Target, a YD repeat-containing protein from Haladaptatus (possibly a single domain of it): MPHRDSDYTPLSPMATEALTHLRTRFGSSESFTYEQAGRVLREHDIESVLVDDLLETLLLRGYLYEVGDNLRITD

Starting antibody Fv: VH: QVQLQESGPGLVKPSQTLSLTCTVSAYSKRKVYAWNWIRQHPGKGLEWIGYILTRGTINYNPSLKSRVTISRDTSKNQFSLKLSSVTAADTAVYYCARQYSTDGFDSWGQGTTLTVSS VL: DIQMTQSPSSLSASVGDRVTITCRASQNINSYLAWYQQKPGKVPKPLIYSASNLRSGVPSRFSGSGSGTDFTLTISSLQPEDVATYFCHQLYSDSYTFGAGTKLELK

The predicted pose of the binder on its target:
């Protein structure tokens, strides 16, 4: 299960914003679905067309990871 | 085990568009992977070209961005590279490779040689 | 772009020798570094990810260390099948770069 311990990679401002909203809504051990994550981002006025791109970026850059069909925040 | 296989024309004339396809076997659609293109010039090192993520996010090497297009066809488990306006400097072995998260490339294709010759 | 400087560019060593290859990043990349082995005429093979994690099936004589800007690939006891060119690769930035490679030969 990939994750980054106390680590970081550069993120765009919008990806950073998205991560912050997810961290505010979900706990560090909490699993959530892609749909739940998307809803959180849309509630913060992120355009629906950008949601998948932002979630994929966060996964690729190691800020989220997959557990089964669900997501968790790294750390 | 995932397997990747490049295919392409082998030879392209200067100023034409290079078109390559990578076919992915044993594909899992549940995980987000980056699907990368990399090239290796004769007697030189490796150069990253760009990637496309499982759900369609794309990123390109800035030095090539004006000439490169990466796309995918999920119904065929394929992703493709187009490089326009080729010159002799684009002669290389082209690889596709899979990446999970920040872990580097865990699976590489066999490579396909592309020669740009007038 | 983050430049990756490998040294040495080439070396010769004997079977059983301890071999050290270094990679230096032009800026802090934390531990977002991978190592690959490319044998003559073959495709690159993944060896190490995240600076120090050995890929499955890689012999335990290989190890990686370092963080920040200075990284080392070590072969504790060189074997004949280790003749190859070794590349480092940074994944810290979203514009990946590789070292120029280190060609390892037998004496």
């Amino acid at each position: 299960m990939p994750h980054r311990d106390s680590d970081y990679t550069p993120l765009s401002p919008m990806a950073t914003e998205a991560l912050t909203h997810l961290r505010t809504r979900f706990g560090s051990s909490e699993s959530f679905t892609y749909e739940q994550a998307g809803r959180v981002l849309r509630e913060h006025d992120i355009e629906s067309v950008l949601v998948d791109d932002l979630l994929e970026t966060l996964l690729l850059r190691g800020y989220l990871y997959e557990v089964g069909d669900n997501l968790r925040i790294t750390d | 085990q995932v397997q990747l296989q490049e295919s392409g024309p082998g030879l392209v004339k200067p100023s034409q568009t290079l078109s390559l396809t990578c076919t992915v076997s044993a594909y899992s659609k549940r995980k987000v992977y980056a699907w990368n293109w990399i090239r290796q010039h004769p007697g030189k090192g490796l150069e990253w070209i760009g990637y496309i993520l499982t759900r369609g996010t794309i990123n390109y090497n800035p030095s090539l961005k004006s000439r490169v297009t990466i796309s995918r066809d999920t119904s065929k488990n394929q992703f493709s590279l187009k490089l326009s306006s080729v010159t002799a400097a684009d002669t290389a072995v082209y690889y596709c490779a899979r990446q999970y998260s920040t872990d580097g490339f865990d699976s590489w294709g066999q490579g396909t040689t592309l020669t740009v010759s007038s | 772009d983050i430049q990756m400087t490998q040294s040495p560019s080439s070396l010769s060593a004997s079977v059983g020798d301890r071999v050290t290859i270094t990679c230096r990043a032009s800026q802090n990349i934390n531990s977002y570094l991978a190592w690959y082995q490319q044998k003559p005429g073959k495709v690159p093979k993944p060896l190490i990810y995240s600076a120090s994690n050995l890929r499955s099936g890689v012999p335990s004589r290989f190890s990686g260390s370092g963080s920040g800007t200075d990284f080392t690939l070590t072969i504790s006891s060189l074997q004949p099948e280790d003749v190859a060119t070794y590349f480092c690769h940074q994944l810290y930035s979203d514009s990946y770069t590789f070292g120029a490679g280190t060609k390892l030969e037998l004496k």

Every structure and outcome here is a computed prediction, and none rests on a binding measurement.

## Trial 1: L:Y96L

L:Y96L shortens a CDR-L3 tyrosine that only grazes target Leu60 and Arg61. (H: and L: mark the binder's heavy and light chains, each numbered sequentially.) According to the prediction, the mutation makes the binder worse at holding the target. No reliable bound structure emerges, so we can only infer that the ring helps support its neighbors. The starting design remains the template, the best design so far and the basis of the next trial.

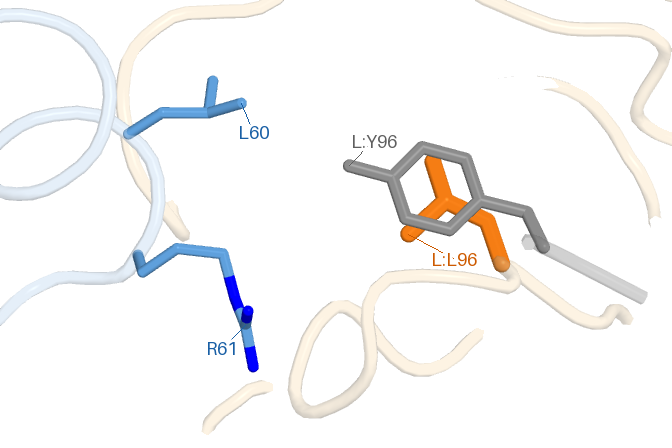
L:Y96L beside target Leu60 and Arg61, with the old side chain gray, the new one orange and target residues blue. Throughout, dashed lines are the polar contacts of just the one model drawn; some don't hold up in repeat predictions, and the text doesn't count them.

## Trial 2: L:Y32D+L:Y92Q

L:Tyr32 in CDR-L1 rests against target Asp7, Tyr8 and Thr9. L:Tyr92 in CDR-L3 covers target Thr9 and Pro10, and its backbone hydrogen-bonds to target Arg61. The binder bearing L:Y32D+L:Y92Q is predicted to engage the target less tightly than the template does.

L:Asp32 forms a salt bridge with target Arg4 and L:Gln92 meets target Tyr8, but both tyrosines' original contacts vanish, and CDR-H1 contacts shift. An exposed ion pair probably cannot repay the lost aromatic surface, though we cannot divide the cost between the mutations.

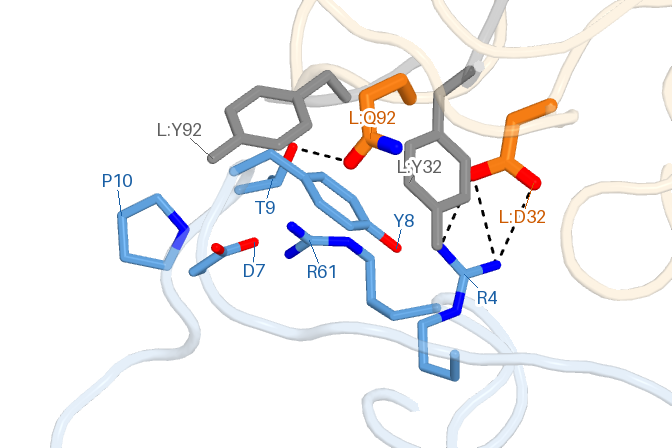
L:Y32D+L:Y92Q with target Arg4, Asp7, Tyr8, Thr9, Pro10 and Arg61.

## Trial 3: H:T102Y

H:T102Y puts a large ring in CDR-H3, where threonine lies against target Arg61. In our computational screen, it is predicted to weaken binding. H:Tyr102 touches target Gly62 and makes a backbone-to-backbone hydrogen bond with target Leu60. However, its Arg61 contact goes, L:Tyr32 leaves target Asp7, L:Tyr92 leaves target Thr9, and H:Arg30 loses its salt bridge to target Asp69. The ring may make room for itself at other residues' expense.

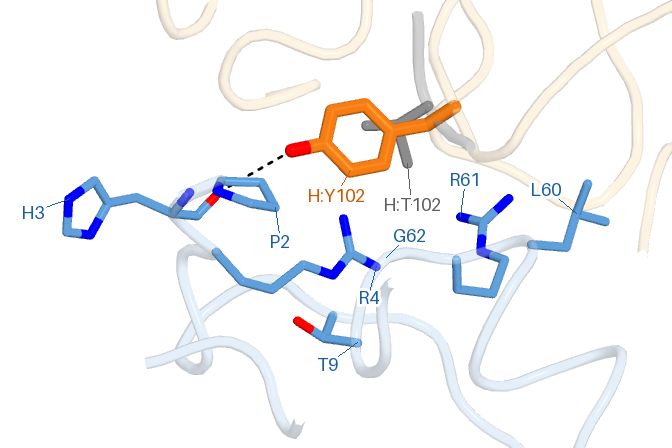
H:T102Y among target Pro2, His3, Arg4, Thr9, Leu60, Arg61 and Gly62.

## Trial 4: H:D103P

H:D103P replaces a CDR-H3 aspartate that has no lasting contact with the target. The prediction is that this makes the binder far worse at holding on, and the complex cannot be modelled with confidence. Proline restricts the backbone and removes its amide hydrogen, so it may distort the loop carrying H:Thr102. A residue can matter without touching the target.

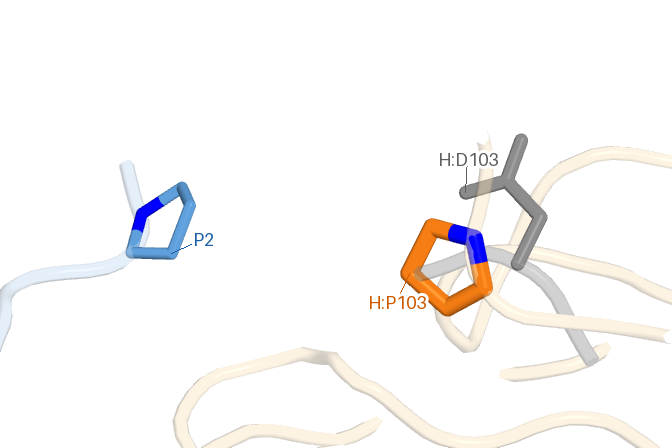
H:D103P shown with target Pro2.

## Trial 5: H:L53T

H:Leu53 in CDR-H2 nestles against Glu56 and Leu60, one turn apart on a target helix. The binder bearing H:L53T is expected to engage the target far less tightly than the template does. Its placement becomes uncertain. Threonine is shorter and more polar, and probably leaves this patch of helix poorly covered.

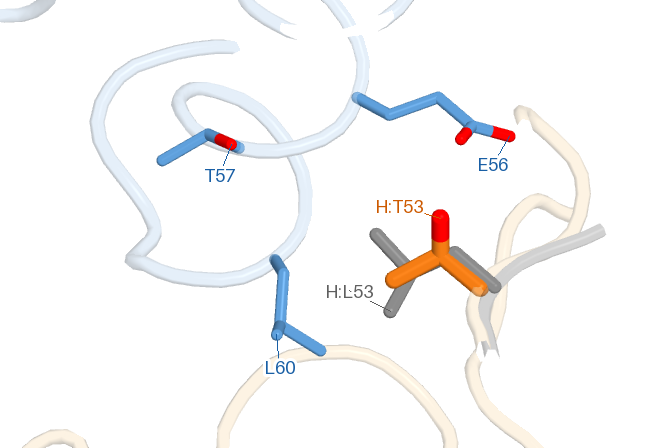
H:L53T laid onto the earlier design's pose, beside target Glu56, Thr57 and Leu60.

## Trial 6: H:K31R+L:N30G

H:Lys31 in CDR-H1 leans on target Glu66. L:Asn30 in CDR-L1 touches target Asp7 and hydrogen-bonds to the backbone of target Tyr8. Our screen predicts that H:K31R+L:N30G strengthens binding, and this variant becomes the template.

H:Arg31 lies against target Tyr34, which H:Arg55 releases, and its backbone hydrogen-bonds to target Glu66. L:Gly30 merely brushes target Asp7. Elsewhere, L:Asp94 settles against target Arg61, and H:Arg30 loses its salt bridge to target Asp69. Arginine's flat, charged tip may suit the tyrosine ring, or glycine may relax its loop, but neither mutation is tested alone.

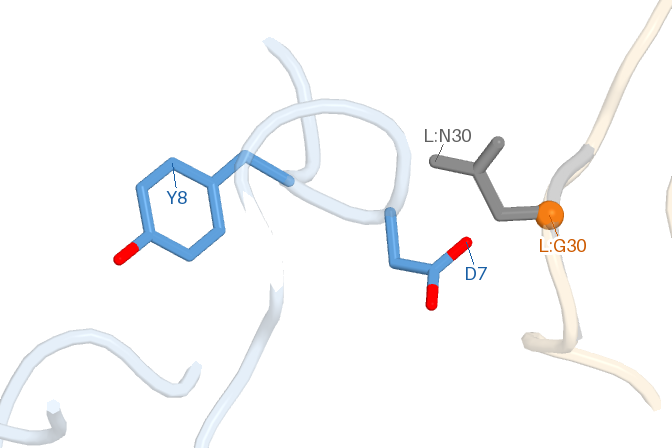
L:N30G beside target Asp7 and Tyr8.

## Trial 7: H:Y51M

H:Y51M exchanges a CDR-H2 ring that sits against target Leu60 for a flexible, nonpolar chain. According to the prediction, it makes the binder far worse at holding the target. H:Met51 still reaches Leu60, although L:Asp94 loosens against target Arg61. These contacts hardly explain so large a drop; the rigid ring may brace the binding site in a way methionine cannot.

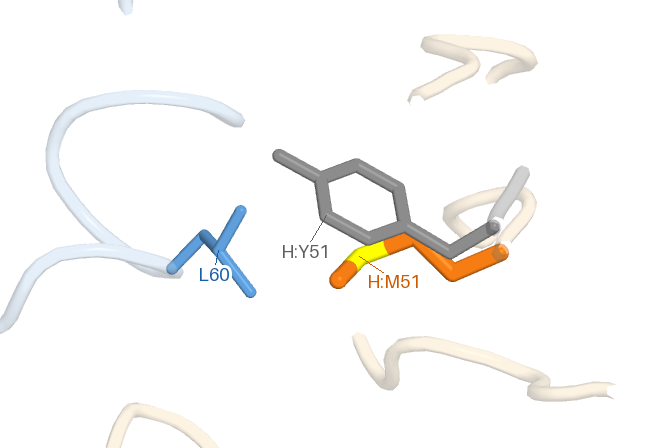
H:Y51M next to target Leu60.

## Trial 8: H:L53Q

H:L53Q returns to the leucine that covers target Glu56 and Leu60. The binder bearing it is predicted to engage the target far less tightly than the template does, and no dependable arrangement of the complex is found. Glutamine has the reach that threonine lacks, yet fares badly too. Together, the two trials suggest that this spot needs leucine's nonpolar surface and shape.

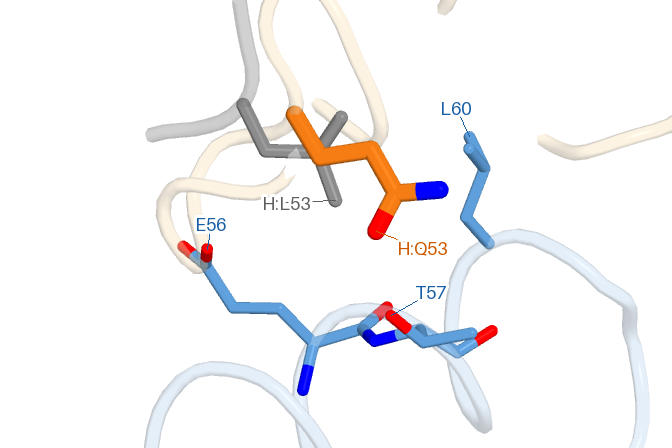
H:L53Q laid onto the earlier design's pose, beside target Glu56, Thr57 and Leu60.

## Trial 9: H:A34I

H:A34I enlarges a CDR-H1 alanine that just reaches target Leu60. In our computational screen, it is predicted to weaken binding greatly. There is no trustworthy model of the new contacts. Although isoleucine matches leucine chemically, its branched side chain probably crowds a space that fits only something small.

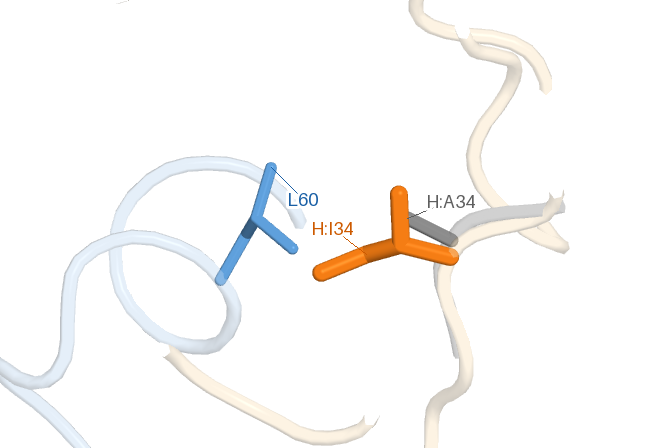
H:A34I laid onto the earlier design's pose, near target Leu60.

## Trial 10: H:T102E+L:Y32L

H:Thr102 adjoins target Arg61. In the current template, L:Tyr32 spreads over target His3, Asp7, Tyr8 and Thr9 and hydrogen-bonds to the Asp7 backbone. By the prediction, H:T102E+L:Y32L makes the binder far worse at holding the target.

The binding geometry is left unresolved. Glutamate might seem a natural partner for arginine, but a salt bridge needs room and alignment. Leucine, meanwhile, lacks tyrosine's broad face and hydroxyl. Either mutation, or both, could be responsible.

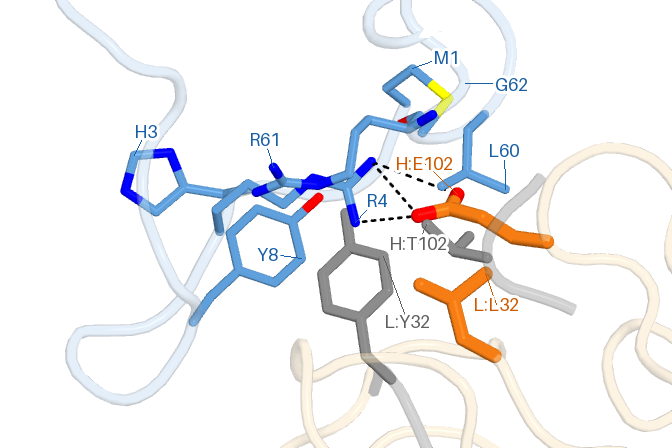
H:T102E+L:Y32L with target Met1, His3, Arg4, Tyr8, Leu60, Arg61 and Gly62.

## Trial 11: H:Y100W

H:Tyr100 in CDR-H3 skims target Tyr65 and Glu66. With H:Y100W, the binder is expected to engage the target far less tightly than the template does.

H:Trp100 grazes target Leu60 instead. H:Arg31 gains contact with target Glu66, H:Ala34 with target Leu60, and L:Tyr32 hydrogen-bonds to the backbone of target Thr9. But H:Val32 loses its backbone hydrogen bond to Glu66, and L:Asp94 eases off target Arg61. The larger ring may shift the whole fit, showing that new contacts need not mean a better interface.

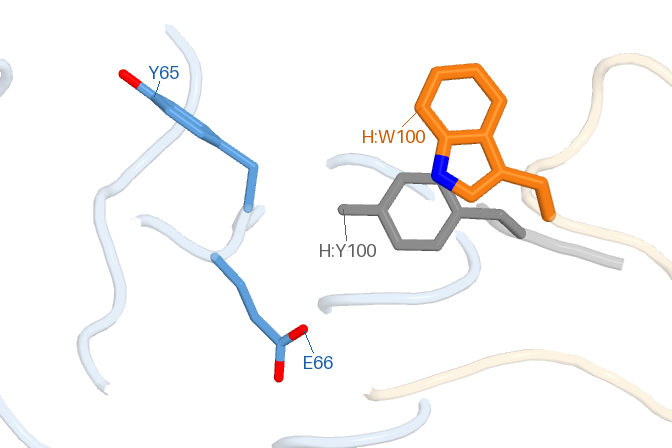
H:Y100W near target Tyr65 and Glu66.

## Trial 12: H:V32K

H:Val32 in CDR-H1 fits against target Glu56 and Leu59, while its backbone hydrogen-bonds to target Glu66. The screen predicts that H:V32K weakens binding. H:Lys32 keeps only a faint touch on Leu59 and forms no salt bridge with either glutamate. H:Arg31 also loses its backbone hydrogen bond to Glu66, and L:Asp94 draws back from target Arg61. Despite the acids nearby, this site seems to prefer an uncharged, greasy side chain.

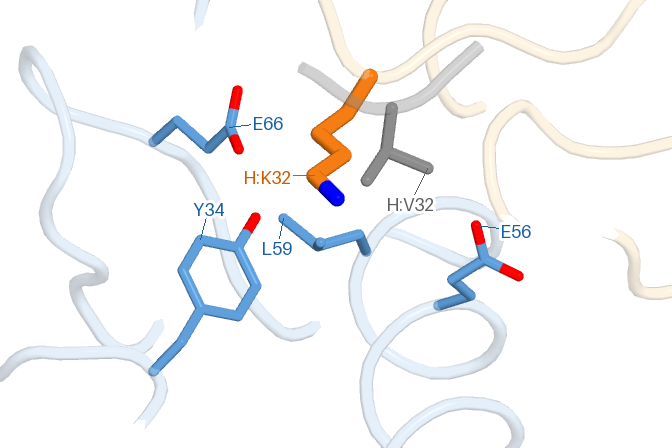
H:V32K among target Tyr34, Glu56, Leu59 and Glu66.

## Trial 13: H:R30N

H:R30N removes a positive charge from CDR-H1, where the arginine now makes only glancing contact with target Glu66. According to the prediction, it makes the binder better at holding the target, so it joins the template.

H:Asn30 is just as marginal a contact, and H:Arg31 trades its backbone hydrogen bond to Glu66 for close packing against that residue. The contacts offer no clear explanation. Perhaps a short, neutral side chain suits the loop better than an arginine that has lost its salt bridge.

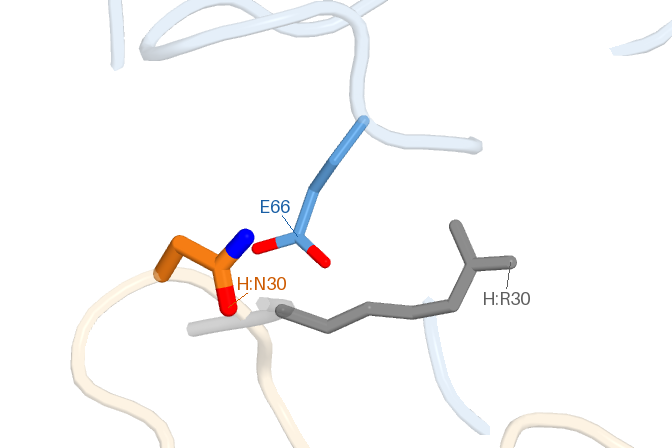
H:R30N beside target Glu66.

## Trial 14: H:T102N+L:S93K

H:Thr102 presses on target Arg61, which L:Ser93 in CDR-L3 touches lightly. The binder bearing H:T102N+L:S93K is predicted to engage the target far less tightly than the template does. No convincing complex results. Lysine may repel Arg61, and asparagine may fit less snugly than threonine. Every variant replacing H:Thr102 has fared worse, though only the tyrosine was tested alone.

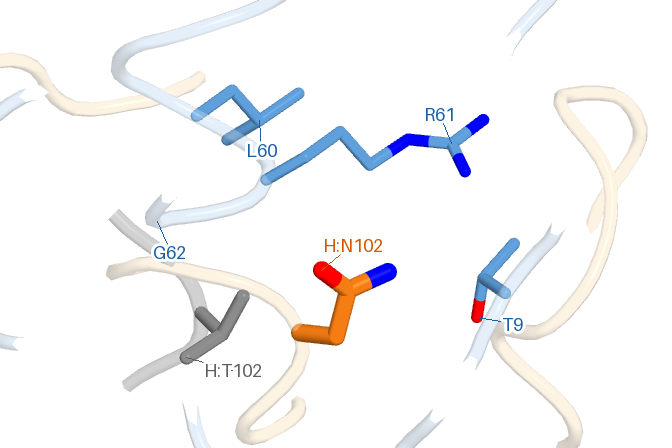
H:T102N with target Thr9, Leu60, Arg61 and Gly62.

## Trial 15: H:V32M

H:V32M lengthens the valine that contacts target Glu56 and Leu59 and hydrogen-bonds through its backbone to target Glu66. In our computational screen, it is predicted to strengthen binding, and it is kept.

H:Met32 preserves those interactions and extends to target Leu60. H:Thr57 also closes in on target Asp53, while H:Arg31 moves off Glu66. Methionine is long and flexible like lysine but uncharged, which probably lets it lie along the target's leucines without the cost of burying a charge.

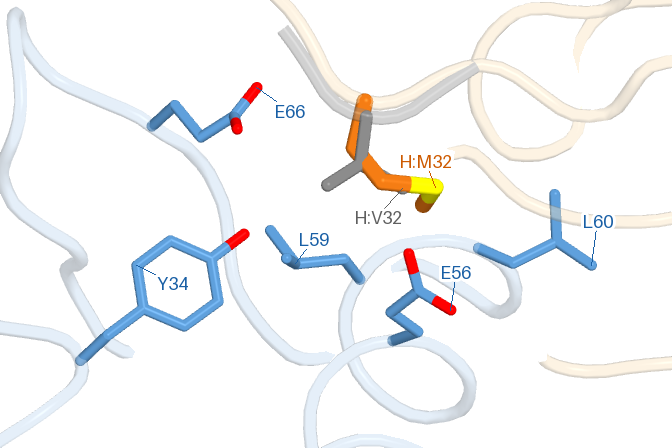
H:V32M among target Tyr34, Glu56, Leu59, Leu60 and Glu66.

## What the predictions favor

The best design carries H:R30N+H:K31R+H:V32M+L:N30G. It is predicted to bind far better than the starting antibody, with a confidently modelled interface.

Final sequence: VH: QVQLQESGPGLVKPSQTLSLTCTVSAYSKNRMYAWNWIRQHPGKGLEWIGYILTRGTINYNPSLKSRVTISRDTSKNQFSLKLSSVTAADTAVYYCARQYSTDGFDSWGQGTTLTVSS VL: DIQMTQSPSSLSASVGDRVTITCRASQNIGSYLAWYQQKPGKVPKPLIYSASNLRSGVPSRFSGSGSGTDFTLTISSLQPEDVATYFCHQLYSDSYTFGAGTKLELK

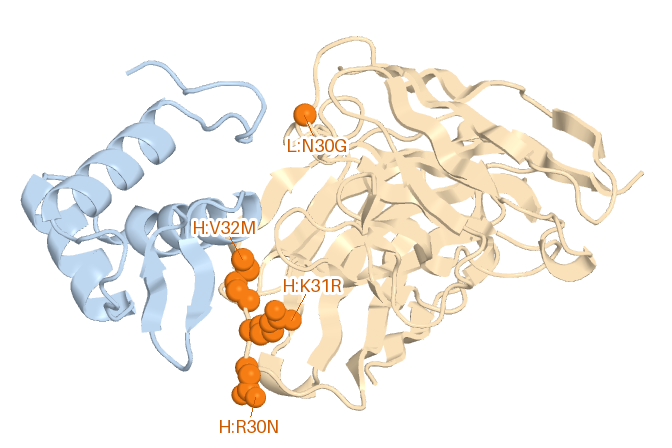
The whole final complex, with the target pale blue, the binder pale orange and side chains that differ from the start as orange spheres.

The predictions favor well-fitted nonpolar cover for the target helix around Leu59 and Leu60: methionine at H:32, leucine at H:53 and a tyrosine ring at H:51. Polar contacts border this patch. H:Arg55 forms a salt bridge with target Asp52, H:Thr57 hydrogen-bonds to target Asp53 and Glu56, and the CDR-H2 backbone also bonds to Glu56, although no trial mutates H:Arg55 or H:Thr57.

Target Arg61 appears best served by compact H:Thr102 and by backbone hydrogen bonds from L:Leu91 and L:Tyr92. The target loop from Asp7 to Pro10 seems to suit the broad rings of L:Tyr32 and L:Tyr92. At the edges, the predictions favor asparagine at H:30, and arginine at H:31 together with glycine at L:30.

They disfavor polar residues at H:53, lysine at H:32, extra bulk at H:34, H:100 or H:102, leucine in place of L:Tyr96, and proline at H:103. No variant that adds a charge comes out ahead, even with an opposite charge nearby on the target.